Q: The target is the H/ACA RNA-protein complex protein Gar1: MEETCKVIGGKGRELVIKPQKCLRMNIGVFNRNNSNIGKITKIFGPVKDPYALVTIKENVSGVEEVILRC

The starting nanobody, numbered sequentially, is: QVQLQESGGGLVQAGGSLRLSCAASERLSSIDAVGWFRQGPGKEREFAAAILIKIGFTYYADSVKGRFTISRDNDKNTVYLQMNSLKPDDTAVYYCAATVDSEYVLIDDESSYDYWGQGTQVTVSS

A: All structures and binding changes here are computed predictions, not measurements.

Q: What do the binder changes Leu106→Asn and Asp108→His do?

A: In CDR3, Leu106 touches target Val47, while Asp108 touches Pro46 and hydrogen-bonds to Val47's backbone. The pair is predicted to diminish binding. No reliable pose emerges, possibly because both holds on this target loop are disturbed.

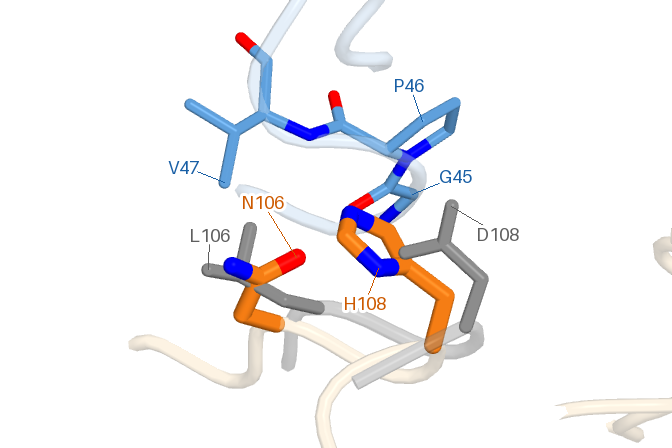
Asp108→His and Leu106→Asn near Pro46 and Val47, with old side chains gray, new ones orange and target residues blue. Only one of the repeated predictions is pictured each time, with dashes for its possible hydrogen bonds; the text counts only contacts that most of the models share.

Q: What about Asp32→Ser, Tyr59→Lys and Ile107→Met?

A: CDR1's Asp32 forms a salt bridge with target Lys42, and CDR2's Tyr59 touches target Pro46. Binder Ile107 lies against Gly45 and Pro46, bonding to Gly45's backbone. The variant comes out far behind in the prediction. Its placement is uncertain, but losing the charge pair may contribute.

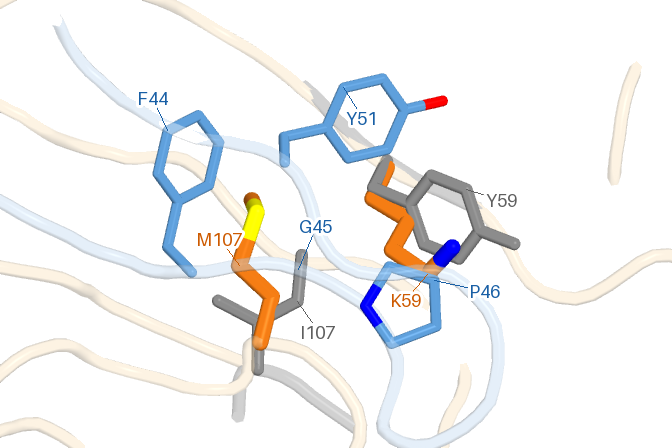
Ile107→Met and Tyr59→Lys, overlaid on the parent's pose, near target Gly45 and Pro46.

Q: And Asp32→Asn with Ser102→Gly?

A: Both old residues engage target Lys42, Asp32 by charge and CDR3's Ser102 through a backbone hydrogen bond. This trial is predicted to diminish binding and gives no dependable pose. Asparagine lacks the charge, and glycine may loosen the loop.

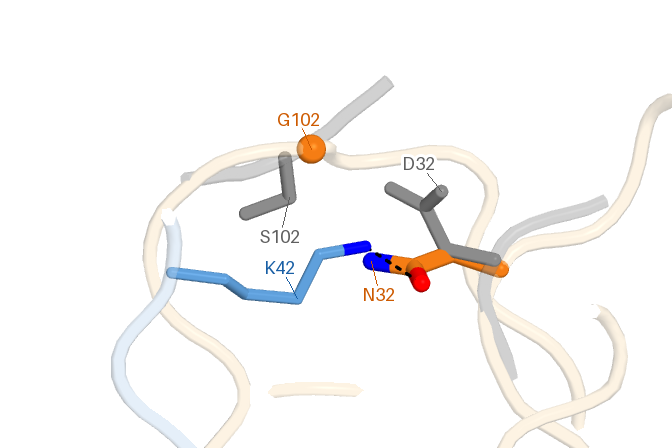
Asp32→Asn and Ser102→Gly beside target Lys42.

Q: How do Val105→Tyr and Leu106→His fare?

A: Val105 pairs its backbone with target Ile43 and Gly45, and Leu106 meets target Val47. The prediction puts the variant behind, without a clear pose. The rings may fit poorly where the backbones run so close.

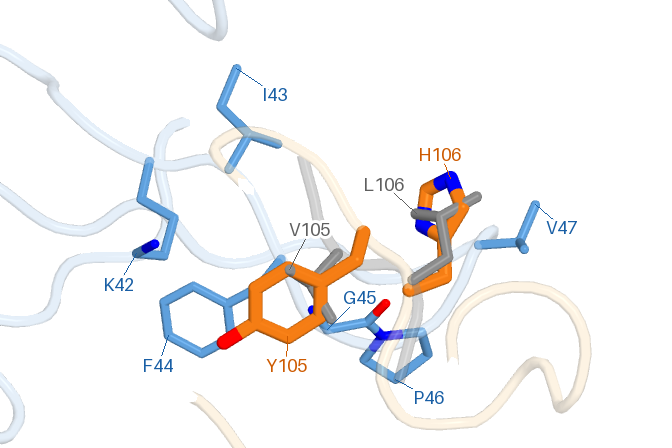
Val105→Tyr and Leu106→His along target Lys42 through Val47.

Q: What happens with Leu52→Asp, Ile55→Val and Tyr104→Ile?

A: In CDR2, Leu52 touches target Phe44, and Ile55 touches target Lys11, Glu14 and Leu53. CDR3's Tyr104 rests on Ile43. The changes are predicted to boost binding greatly, so this becomes the parent sequence.

Asp52 forms a second salt bridge to target Lys42, Val55 meets Phe44, and Ile104 only grazes Ile43. Binder Val105 gains contact with Lys42, and framework Arg72 is no longer near the like-charged target Lys11. Better charge matching plausibly helps, though this trial isolates no single change.

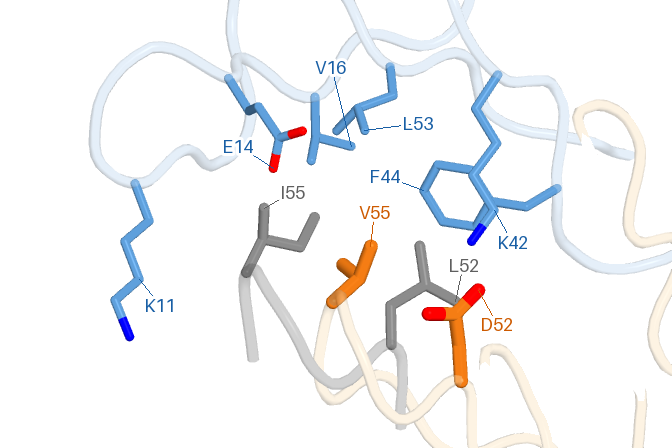
Ile55→Val and Leu52→Asp near target Lys11, Lys42, Phe44 and Leu53.

Q: What about Asp52→Phe, Glu103→Asp and Asp108→Met?

A: Asp52 pairs with target Lys42, Glu103 touches target Met25 and bonds to Ile43's backbone, and Asp108 holds target Pro46 and Val47. The variant falls far behind in the prediction. Asp103 keeps its position's contacts, but Phe52 trades the salt bridge for Phe44, and Met108 retains only Pro46. The lost polar bonds are the likelier cause.

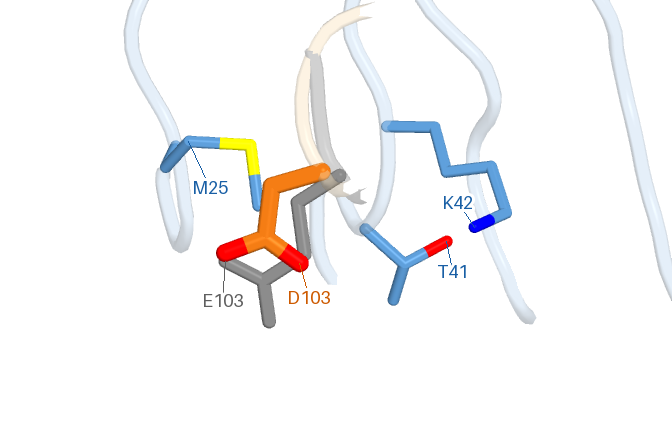
Glu103→Asp near target Met25, Thr41 and Lys42.

Q: And Ser102→Arg, Ile107→Met and Asp108→Tyr?

A: Ser102 now just brushes target Lys42, while the other two grip the target loop from Gly45 to Val47. These changes are predicted to diminish binding sharply. No trustworthy pose results; arginine might repel Lys42, and tyrosine might crowd the loop.

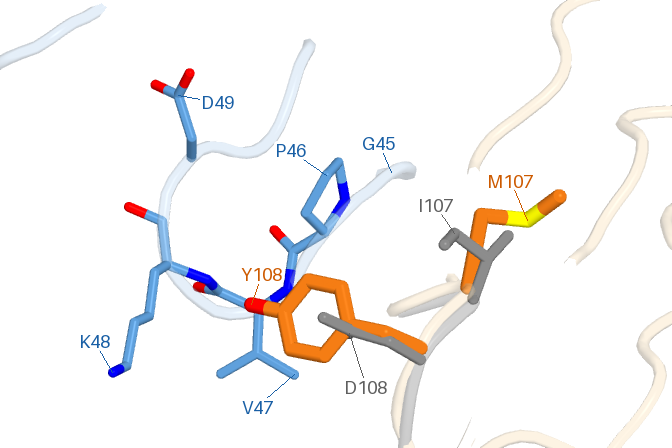
Asp108→Tyr and Ile107→Met, overlaid on the parent's pose, along target Gly45 through Asp49.

Q: What does Val55→Ile do alone?

A: Val55 sits against target Phe44. Restoring isoleucine leaves predicted binding about level, and the parent sequence keeps valine. Ile55 reaches both Phe44 and Leu53. Either residue seems to serve, suggesting that the earlier gain comes from position 52, 104 or both.

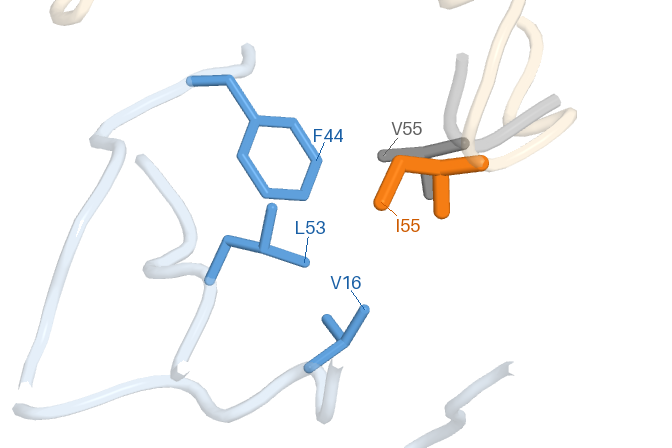
Val55→Ile near target Val16, Phe44 and Leu53.

Q: How about Val55→Tyr with Ile104→Arg?

A: Val55 contacts target Phe44, and Ile104 scarcely reaches target Ile43. The pair comes out far behind in the prediction, with no settled pose. Tyrosine may be too large, or arginine's charge unwelcome near target Lys42.

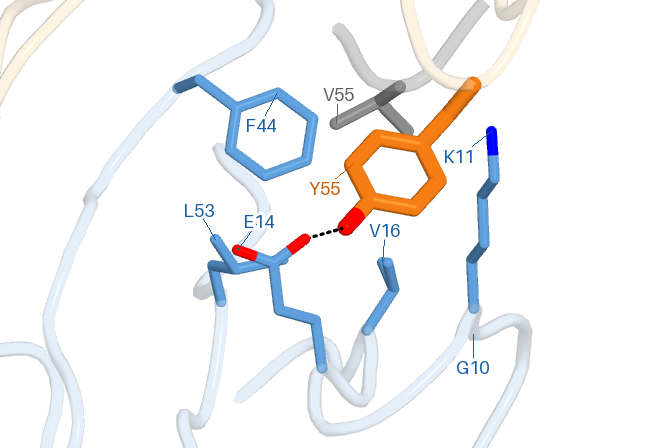
Val55→Tyr near target Lys11, Val16, Phe44 and Leu53.

Q: What follows from Tyr59→Ile, Ser102→Ala and Val105→Ala?

A: Tyr59 covers target Gly45, Pro46 and Tyr51. Ser102 skims target Lys42, and Val105 presses against it. The set is predicted to diminish binding. Ile59 keeps only Pro46, and Ala105 retains the backbone bonds but loses Lys42, so reduced packing is a likely cause.

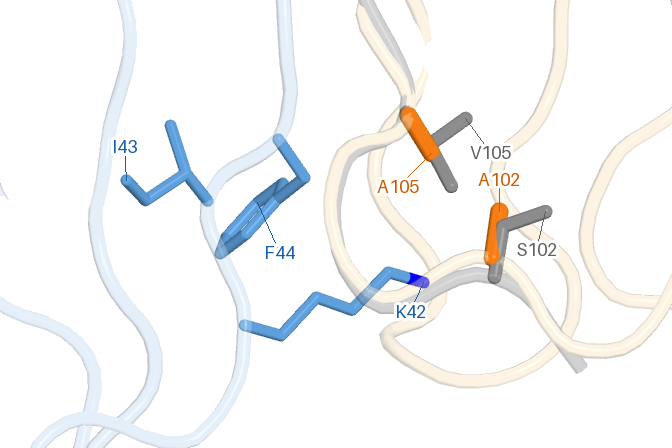
Val105→Ala and Ser102→Ala beside target Lys42, Ile43 and Phe44.

Q: And Val55→Ser with Val105→Phe?

A: These valines touch target Phe44 and Lys42, respectively. The prediction places the variant far behind and offers no firm pose. Serine may give up hydrophobic contact, while phenylalanine may obstruct backbone pairing.

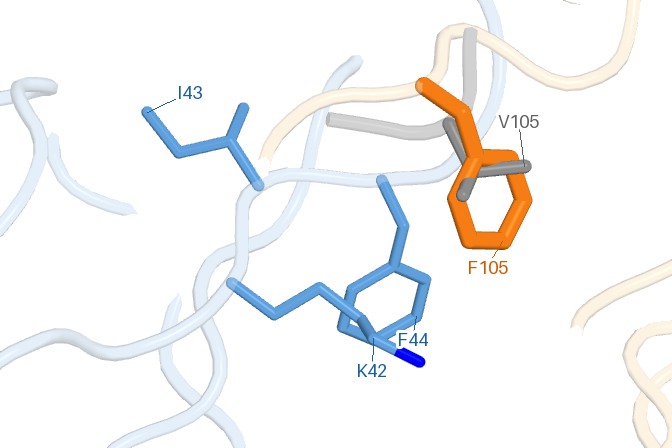
Val105→Phe beside target Lys42, Ile43 and Phe44.

Q: What about Glu103→Asp, Leu106→Ile and Ile107→Lys?

A: In that order, the old residues contact target Met25 and Ile43, Val47, and Gly45 and Pro46. The combination is predicted to diminish binding greatly. The pose is unresolved, though a charged lysine probably suits the glycine-proline surface poorly.

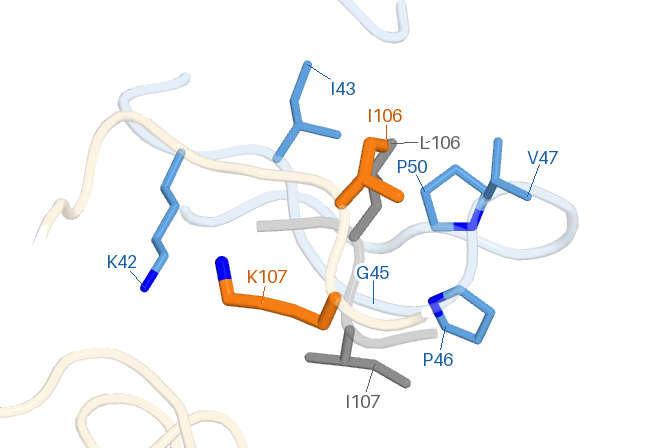
Ile107→Lys and Leu106→Ile near target Gly45, Pro46 and Val47.

Q: How do Asp52→Asn and Leu106→Phe compare with the parent sequence?

A: Asp52 bridges to target Lys42, and Leu106 leans on target Val47. The variant comes out behind in the prediction. Phe106 reaches Ile43 as well as Val47, but Asn52 merely brushes Phe44. The added packing apparently cannot make up for the salt bridge.

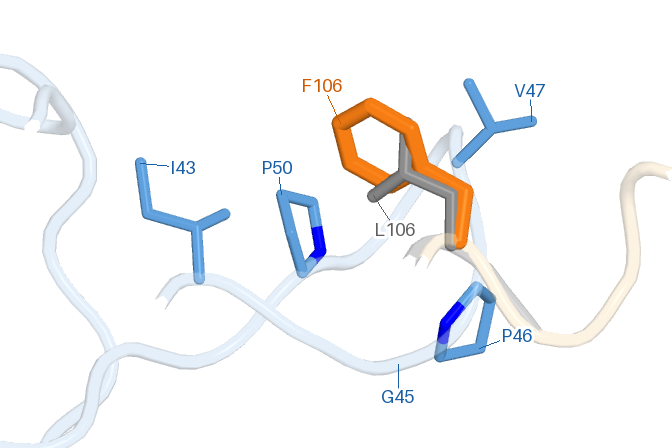
Leu106→Phe near target Ile43, Val47 and Pro50.

Q: And Asp52→Trp by itself?

A: This replaces one of target Lys42's two acidic partners. It is predicted to diminish binding steeply. Trp52 lies against target Phe44 and Gly45, binder Val55 loses Phe44, and binder Arg72 again nears target Lys11. Designs with leucine, phenylalanine, asparagine or tryptophan here all trail the parent sequence, suggesting that charge matters more than hydrophobic contact.

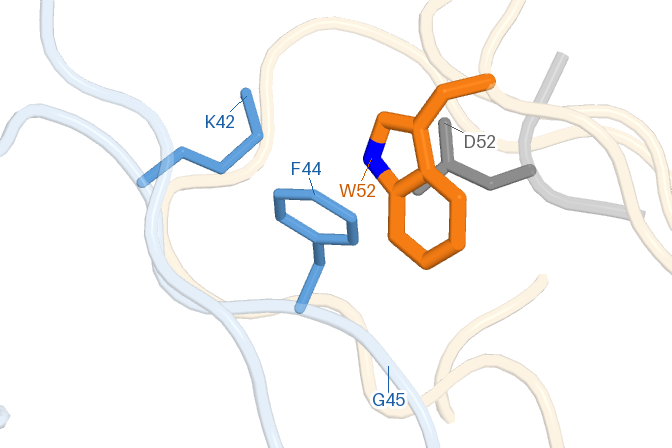
Asp52→Trp near target Lys42, Phe44 and Gly45.

Q: What does Tyr59→Arg do?

A: The tyrosine spans target Gly45, Pro46 and Tyr51. Its replacement lands far behind in the prediction. Arg59 touches only Pro46, as isoleucine does, so this patch seems to prefer a broad aromatic ring.

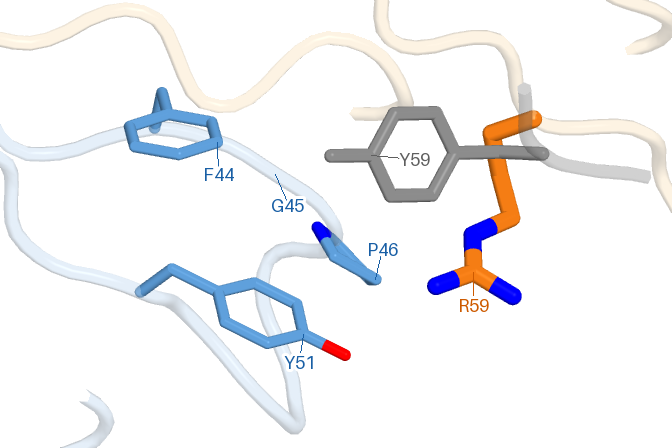
Tyr59→Arg near target Gly45, Pro46 and Tyr51.

Q: And Asp32→Glu?

A: Asp32 makes a salt bridge with target Lys42. The change is predicted to boost binding and joins the parent sequence. Glu32 keeps the bridge and also nestles against the lysine, probably thanks to its extra methylene.

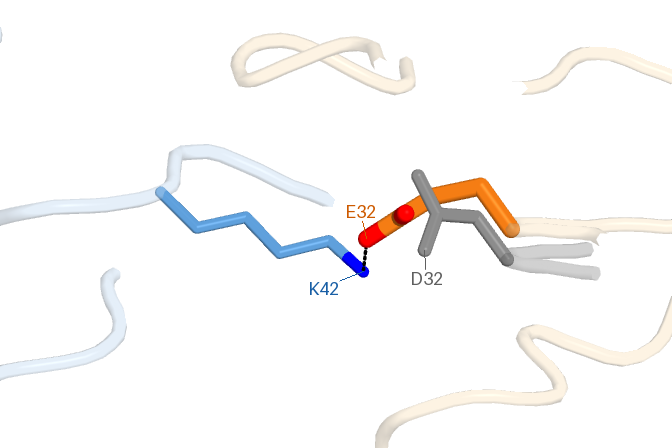
Asp32→Glu beside target Lys42.

Q: What about Thr58→Ile and Val100→Lys?

A: Neither Thr58 in CDR2 nor Val100 in CDR3 touches the target consistently. The pair comes out ahead in the prediction and is kept. The new residues make no lasting contact either, though binder Phe57 shifts from target Val16 to Gly45 and Pro46. The contacts do not clearly explain the gain.

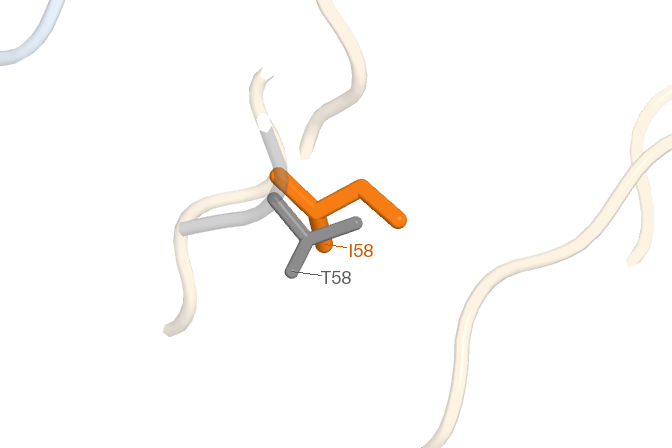
Thr58→Ile, with no target residue close enough to draw.

Q: Which design is best overall?

A: The one carrying Asp32→Glu, Leu52→Asp, Ile55→Val, Thr58→Ile, Val100→Lys and Tyr104→Ile comes out far ahead of the start in the prediction, with a confidently modelled interface. Its sequence is: QVQLQESGGGLVQAGGSLRLSCAASERLSSIEAVGWFRQGPGKEREFAAAIDIKVGFIYYADSVKGRFTISRDNDKNTVYLQMNSLKPDDTAVYYCAATKDSEIVLIDDESSYDYWGQGTQVTVSS

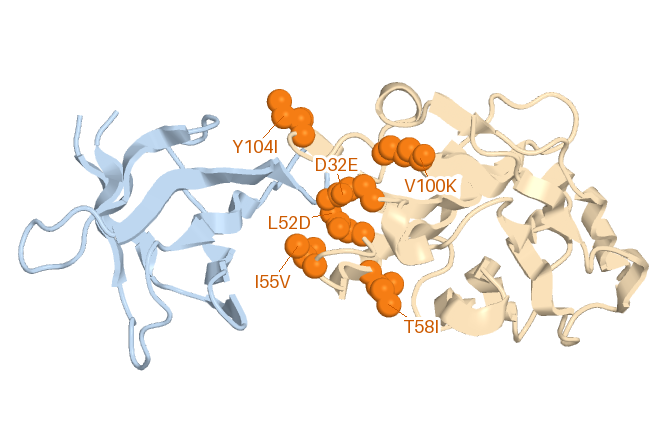
The final complex, with the target pale blue, the binder pale orange and side chains that differ from the start as orange spheres.

Q: What does this target want from a binder?

A: The predictions favor two acids around target Lys42: glutamate at binder position 32 and aspartate at 52. Beside them, valine or isoleucine at 55 and aromatic rings at 57 and 59 cover the target patch of Phe44, Pro46, Tyr51 and Leu53.

They also favor a CDR3 whose Glu103, Val105 and Ile107 pair backbones with target Ile43 and Gly45, while Leu106 and Asp108 hold target Val47. Those side-chain preferences are less certain, since they rest on combined changes. The predictions argue against neutralizing either partner of Lys42 or removing the ring at 59 and, more tentatively, against bulky rings at 55 or 105 and replacing Ile107 or Asp108.